# Antibody Fv mutations against a gammaproteobacterial regulatory protein

The target is a regulatory protein from Gammaproteobacteria, possibly a single domain of it.

Target sequence: MTLSNLLDLVGVPKVASLCGISQRAVYKWRKSNSLPRTEYTDETNYSVVLSEALNGEYSADFIKEIGKPIKN

Starting Fv, numbered sequentially along each chain: VH: QVQLVQSGAEVKKPGASVKVSCKASGYTFTNYYMHWVRQAPGQGLEWMGTIDPKDDMPNYAQKFQGRVSMTRDTSTSTVYMELSSLRYEDTAVYYCARDLGSLYGSNPPDIVLAIGYWGQGTLVTVSS VL: QSVLTQPASVSGSPGQSITISCTGTSSDVGDLDFVSWYQQHPGKAPKLMIYEVNKRPSGVSSRFSGSKSGNTASLTISGLQAEDEADYYCFSSTDYDEDVFGGGTKLTVL

Folding the sequences together gives this model.
Amino acid sequence: MTLSNLLDLVGVPKVASLCGISQRAVYKWRKSNSLPRTEYTDETNYSVVLSEALNGEYSADFIKEIGKPIKN
Amino acid sequence: QVQLVQSGAEVKKPGASVKVSCKASGYTFTNYYMHWVRQAPGQGLEWMGTIDPKDDMPNYAQKFQGRVSMTRDTSTSTVYMELSSLRYEDTAVYYCARDLGSLYGSNPPDIVLAIGYWGQGTLVTVSS
Amino acid sequence: QSVLTQPASVSGSPGQSITISCTGTSSDVGDLDFVSWYQQHPGKAPKLMIYEVNKRPSGVSSRFSGSKSGNTASLTISGLQAEDEADYYCFSSTDYDEDVFGGGTKLTVL
């Protein structure tokens, strides 16, 4: 399971609506296969929102881990 | 070929509003985000916001929130930017500019977070 | 001001190489994986030179290249020519779903 596949399961328009951001921003997450820096500074709770959108099938902690930027 | 043709120069008084149009051609209008970017004389480029022409959904720079309105008309392939409560510092060239990559015309979308095409610019002068 | 910082000016001689930097604040700008660069001649609209750090659109000379390290992106112009004299802007997004330009750099070819 990748973050990109998880975003596709929820649907990009629904992710944008639930998270209060543009679809362009969600496609940025999809392309980078990562959540924004603000998720890892606890300024945002997107991983909780995504977990709830999937009825808890994936935990918020799991989503946060798969969304972690790959350091290069 | 992609063309973005903007409305002509405007002279406005402080406190007035201006509405700049940008007519697009040469591509599927609803598949690409449109930016509005301005440049005051002798100054740098300033991002004002975007409009998603498919859903008529704007995203404004916080500096302009409350004074700017970005809209579109799909029947004419035209985007509009309206700036209200004009001040002297709003004197600038206003550009519409299209994203390089499409958000909707492919699966998966070919997202490119860069501006690919620019209009010719519209000079708005705020003068008493 | 802008959260993307560029030097106000740089200069070089014909045939030389120069580099223009673009540094993001770590508090407002994430990585620069989507940074793009624009060239603007006086009285003209900007032109896209580099996108996604190091990609050139069709029709842009291979003399233009891009890179990044940490929070700093760089535009490098090799084999400087008189026509390269222009203003150069970097462009990226903030961590808060806004886009932003750098303050711009005037390149002078002497």

All structures and binding effects below are computed rather than measured, and may be mistaken.

## CDR-L3 and the heavy-chain loops

Step 1 introduces light-chain D99→N in CDR-L3, and predicted affinity is far lower. The aspartate forms a salt bridge with target R24, whereas the variant has no reliable placement on the target. Asparagine is similar in size but neutral, which suggests that the charge matters in this setting.

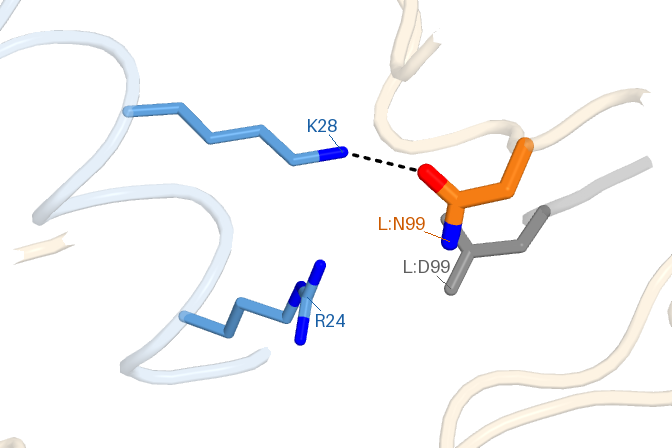
Light-chain D99→N near target R24 and K28, with the old side chain in gray, the new one in orange and target residues in blue. Only one of the repeated predictions is pictured each time, with dashes for its possible hydrogen bonds; the text follows the consensus of the predictions, so the two can differ.

Step 2 pairs heavy-chain I111→N in CDR-H3 with light-chain S93→L in CDR-L3. The modelled interface deteriorates sharply. N111 still lies against target Y27 but loses the isoleucine's packing and backbone hydrogen bond with target K31. L93 rests on target K28 without the serine's hydrogen bond. Either loss could contribute, and new light-chain contacts with target K28, P36 and R37 do not compensate.

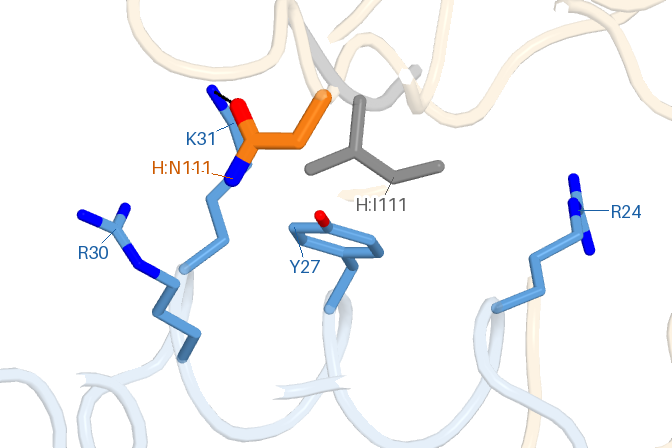
Heavy-chain I111→N with target R24, Y27, R30 and K31.

In step 3, light-chain S93→R alone gives a much poorer predicted binder. The serine's hydrogen bond to target K28 gives way to an unresolved binding mode. A long, positive side chain probably fits badly beside that lysine.

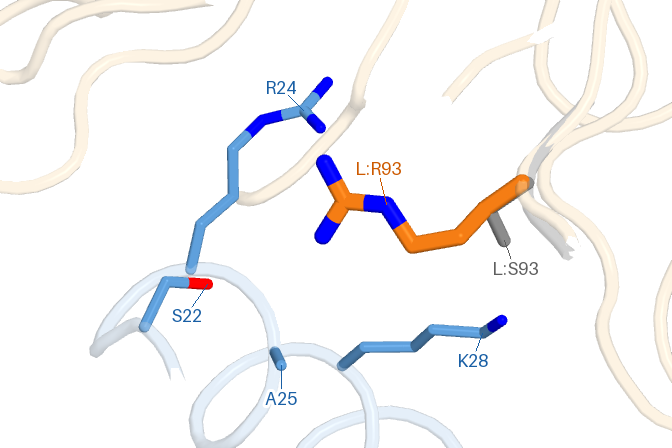
Light-chain S93→R, overlaid on the earlier design's pose, with target S22, R24, A25 and K28.

Step 4 combines heavy-chain Y104→T with light-chain D97→N and is expected to reduce affinity greatly. Y104 only grazes target Q23, while D97 hydrogen-bonds to the side chain and backbone of target S22 and packs against target A25. The variant cannot be placed with confidence. D97 has more contacts to lose, but the two effects are not separated.

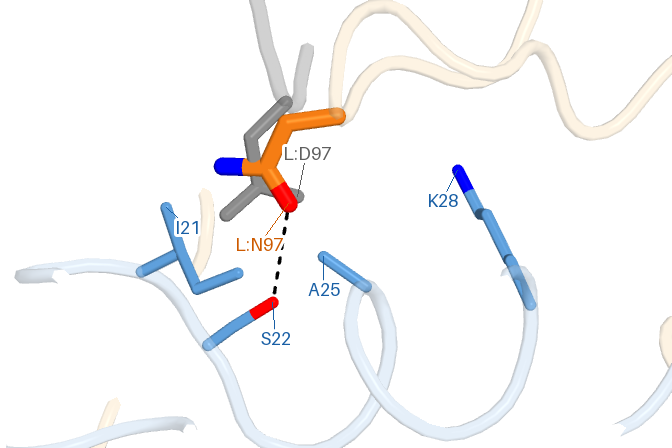
Light-chain D97→N with target I21, S22, A25 and K28.

For step 5, heavy-chain P58→K with light-chain Y96→F, the predicted effect is strongly negative. Neither residue at heavy-chain 58, in CDR-H2, makes a lasting target contact. F96 keeps the packing on target T38 but lacks the hydroxyl that bonds to target E43. Light-chain D97 also exchanges its bond to the target S22 backbone for a salt bridge with target R24. The missing hydroxyl may matter, as may an altered loop shape without the proline.

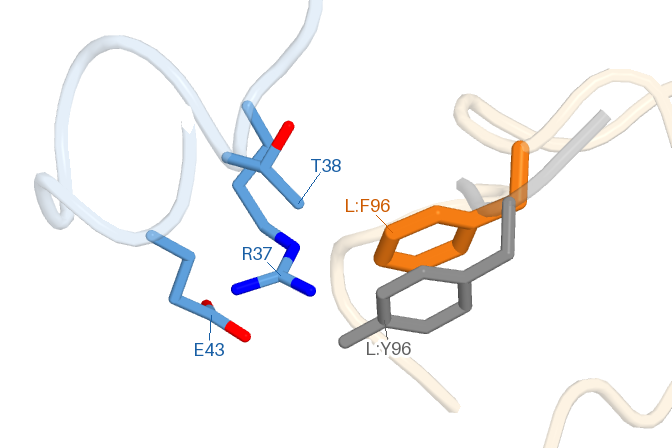
Light-chain Y96→F with target R37, T38 and E43.

Step 6 makes heavy-chain L103→F in CDR-H3, and the result is a poorer predicted binder. Leucine packs on target Y27, and the ring extends this to target Q23 and R24, while light-chain F34 loses contact with target S32. These changes do not clearly explain the decline, but broader contact evidently need not mean a better fit.

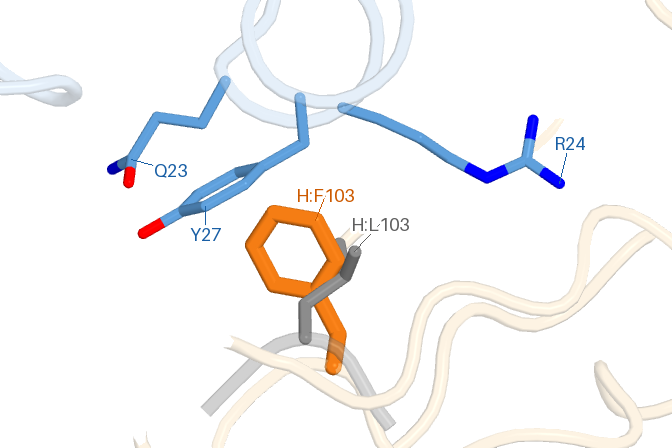
Heavy-chain L103→F with target Q23, R24 and Y27.

Step 7 brings together heavy-chain Y33→G and H35→L with light-chain D28→S and D99→S. Predicted affinity is much lower. In the parent sequence, Y33 packs on target R24 and light-chain D99 pairs with its charge, while H35 and D28 only brush target R24 and R37, respectively. No dependable complex emerges. Removing ring and charge together plausibly leaves R24 poorly held, though no single mutation can be blamed.

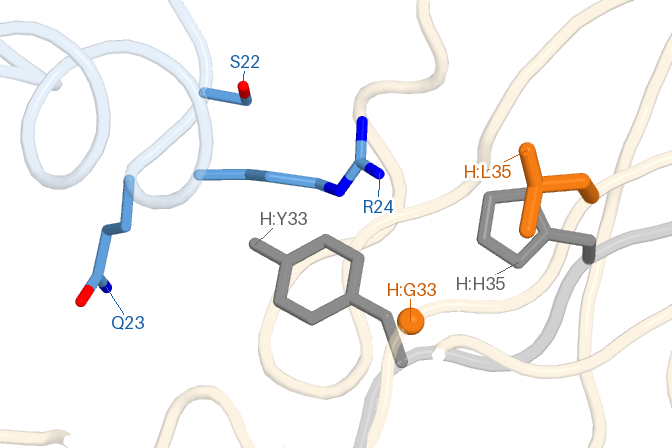
Heavy-chain Y33→G and H35→L with target S22, Q23 and R24.

In step 8, heavy-chain P109→R accompanies light-chain F34→L, S93→T and D95→N, and the modelled interface deteriorates markedly. R109 gives up the proline's packing on target Y27. L34 retains target K31 but loses K28 and S32, whereas T93 preserves the hydrogen bond to K28. N95 lies against target P36 in place of the aspartate's salt bridge with target R37. The pose shifts and light-chain Y96 loses its bond to target E43, so the damage may be spread across the interface.

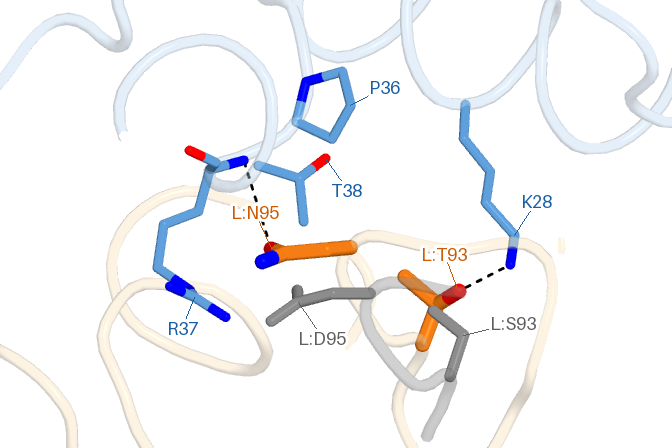
Light-chain D95→N and S93→T with target K28, P36, R37 and T38.

Step 9, heavy-chain Y104→T with I111→L, has a negative predicted effect. T104 loses the tyrosine's faint contact with target Q23. L111 keeps the packing on target Y27 and the backbone bond to target K31, but its side chain moves from K31 to target K28. The salt bridge from heavy-chain D99 to target R24 also disappears, hinting that the pair disturbs the seating of CDR-H3.

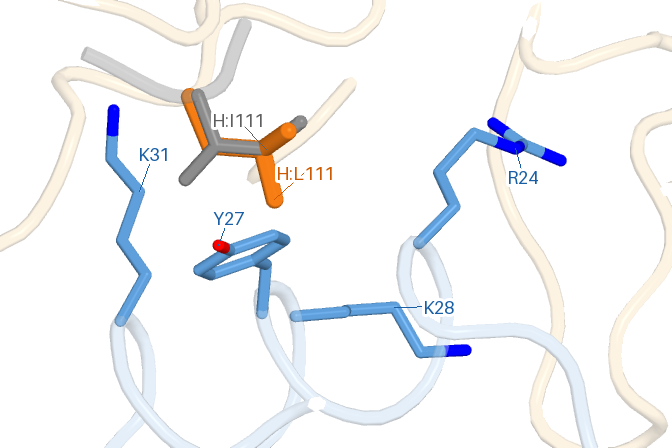
Heavy-chain I111→L with target R24, Y27, K28 and K31.

Light-chain D99→F, in step 10, is expected to reduce affinity severely. The aspartate's salt bridge to target R24 cannot form, and the variant's position on the target is uncertain. As in step 1, the lost charge is a likely cause, perhaps compounded by bulk. Nothing from steps 1 to 10 is carried forward.

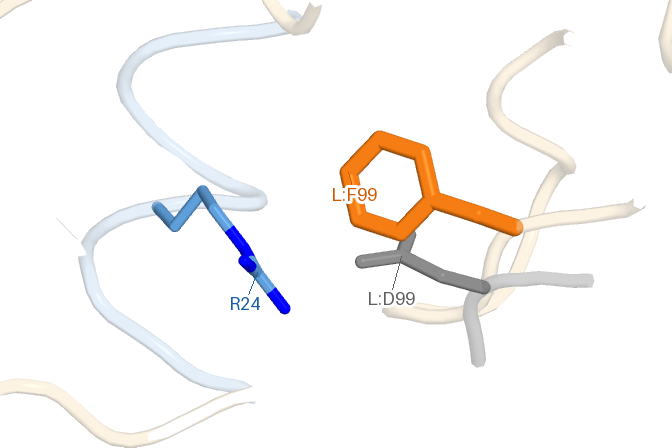
Light-chain D99→F with target R24.

## CDR-L1 and the target surface from S22 to E43

Step 11 introduces light-chain G30→S in CDR-L1 and yields a better predicted binder. Glycine has no persistent target contact, whereas serine packs against target R37, and light-chain Y96 gains a hydrogen bond to the same arginine. The small side chain may help hold R37 between the two light-chain loops. This variant becomes the parent sequence.

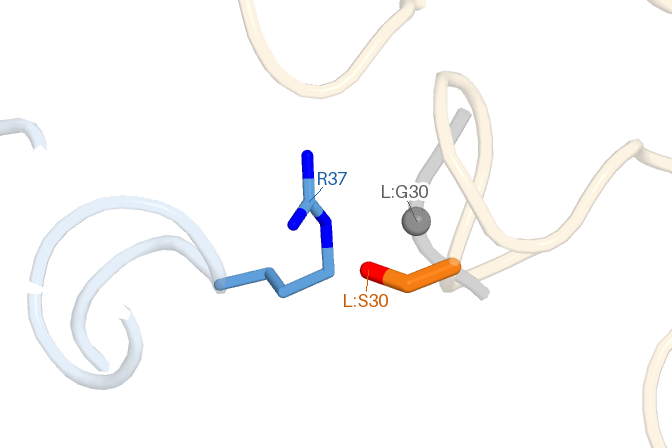
Light-chain G30→S with target R37.

With heavy-chain L113→N and light-chain D97→R in step 12, predicted affinity falls steeply. L113 packs against target R24 and K28, D97 bonds to target S22, and the variant finds no convincing pose. Both a polar residue among nonpolar side-chain stems and a positive charge near a basic surface are plausible liabilities. The parent sequence is kept.

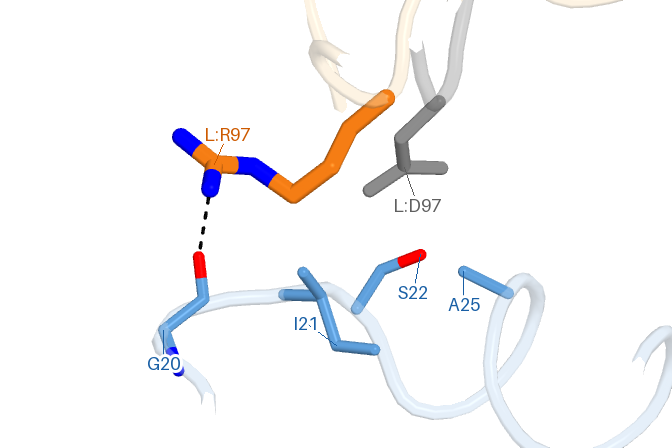
Light-chain D97→R with target G20, I21, S22 and A25.

Step 13 makes light-chain Y96→N, and predicted affinity is lower. Tyrosine hydrogen-bonds to target R37 and E43 and packs on T38 and E43, while asparagine scarcely reaches T38. New contacts from light-chain S27 and D28 to R37 do not make up the difference, so the mutation is dropped. Taken with step 5, this suggests that the position benefits from both ring and hydroxyl.

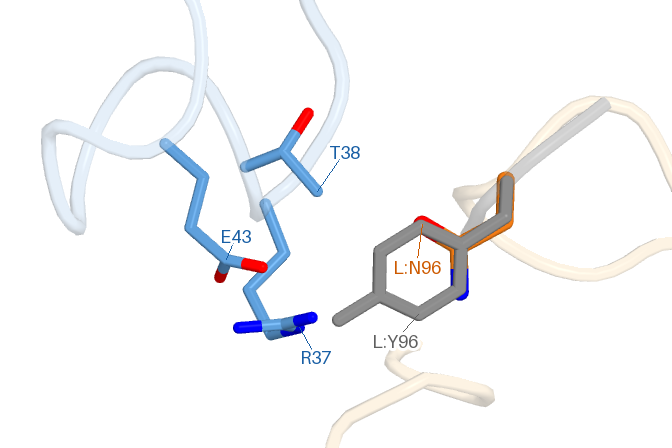
Light-chain Y96→N with target R37, T38 and E43.

Step 14 couples heavy-chain Y33→K with light-chain D97→S, giving a far poorer predicted binder that is not retained. Y33 packs on target R24 and bonds to its backbone, and D97 engages target S22 and A25. The variant has no trustworthy pose. Lysine may repel R24, and serine may be too short to replace the aspartate, but neither is tested alone.

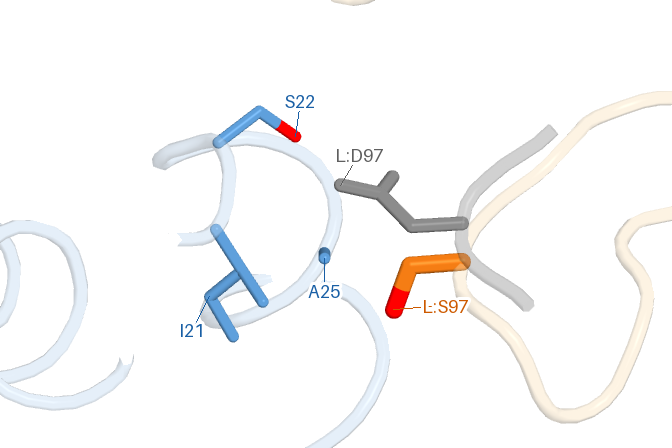
Light-chain D97→S with target I21, S22 and A25.

## The target helix around R24 to K31

Step 15 combines heavy-chain P109→S, I111→W and L113→F with light-chain D99→S, and the modelled interface improves. W111 keeps the backbone bond to target K31 and extends its packing from target Y27 to R30 and K31. F113 adds Y27 and K31 to the leucine's contacts with target R24 and K28. Heavy-chain L103 and P108 gain backbone bonds to Y27 and K31, respectively. Meanwhile, S109 leaves Y27, and light-chain S99 forfeits the salt bridge to R24.

Broad rings suit a surface of tyrosine and long arginine and lysine stems, and may outweigh these losses, although credit cannot be divided. The acid at light-chain 99 is thus dispensable in this background. All four mutations enter the parent sequence.

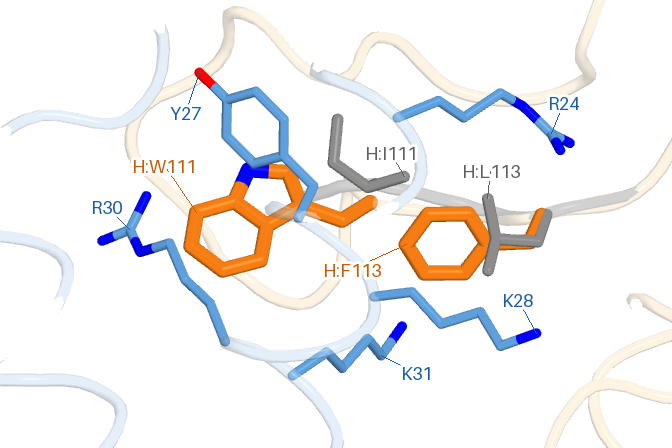
Heavy-chain L113→F and I111→W with target R24, Y27, K28, R30 and K31.

Step 16, heavy-chain D55→S with light-chain S99→E, is expected to enhance affinity. Where S99 makes only marginal contact with target R24, E99 forms salt bridges with both R24 and K28. In CDR-H2, S55 loses the aspartate's hydrogen bond to target Q23, while heavy-chain N59 gains packing on target S22. Glutamate's charge and reach offer a likely explanation, though its effect is not isolated. Both mutations are carried forward.

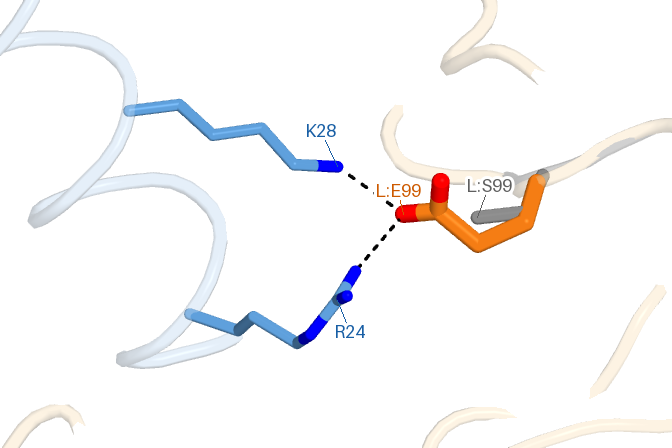
Light-chain S99→E with target R24 and K28.

## CDR-L1 at target R37

In step 17, light-chain S27→A leaves predicted affinity essentially unchanged. Both residues hydrogen-bond to target R37 through their backbone, which probably makes the hydroxyl unnecessary. The parent sequence stays as it is.

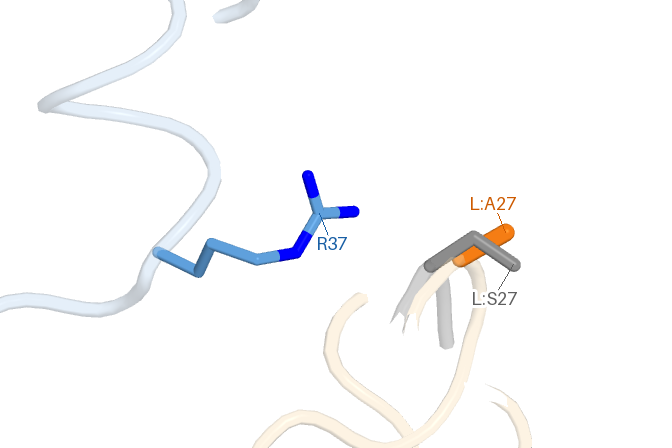
Light-chain S27→A with target R37.

## The resulting interface

The best design comes from step 16 and is a far better predicted binder than the starting Fv, with a confidently modelled interface. It carries heavy-chain D55→S, P109→S, I111→W and L113→F, and light-chain G30→S and D99→E.

Its sequence is: VH: QVQLVQSGAEVKKPGASVKVSCKASGYTFTNYYMHWVRQAPGQGLEWMGTIDPKSDMPNYAQKFQGRVSMTRDTSTSTVYMELSSLRYEDTAVYYCARDLGSLYGSNPSDWVFAIGYWGQGTLVTVSS VL: QSVLTQPASVSGSPGQSITISCTGTSSDVSDLDFVSWYQQHPGKAPKLMIYEVNKRPSGVSSRFSGSKSGNTASLTISGLQAEDEADYYCFSSTDYDEEVFGGGTKLTVL

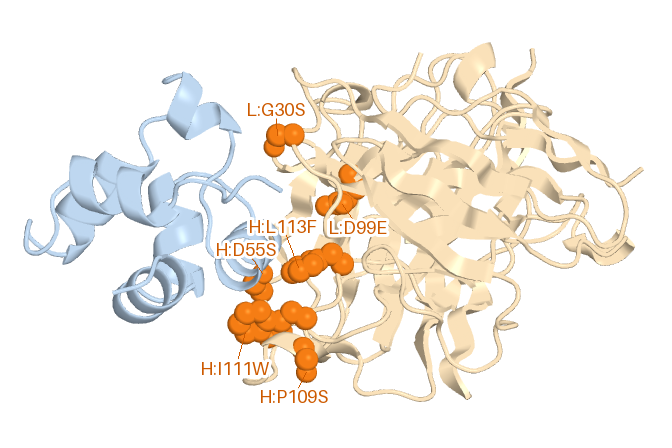
The whole final complex, with the target in pale blue, the binder in pale orange and side chains that differ from the start as orange spheres.

The predictions favor a binder that meets the target's basic helix with both acids and aromatic rings. Heavy-chain D99 pairs with target R24, light-chain E99 with R24 and K28, and light-chain E52 with K31. Heavy-chain Y33, W111 and F113 and light-chain F34 pack along the same helix. Heavy-chain 103 does better with leucine than with phenylalanine, and a small hydroxyl side chain at light-chain 93 suits target K28.

Around target R37, the predictions favor serine at light-chain 30, aspartate at 95 and tyrosine at 96, which also reaches target T38 and E43. Light-chain 27 accepts serine or alanine. Light-chain D97 appears worth keeping beside target S22, although it is only ever replaced alongside another mutation. The changes to avoid are positive side chains facing the basic surface, polar replacements at heavy-chain 111 and 113, and loss of the acid at light-chain 99 without compensating contacts.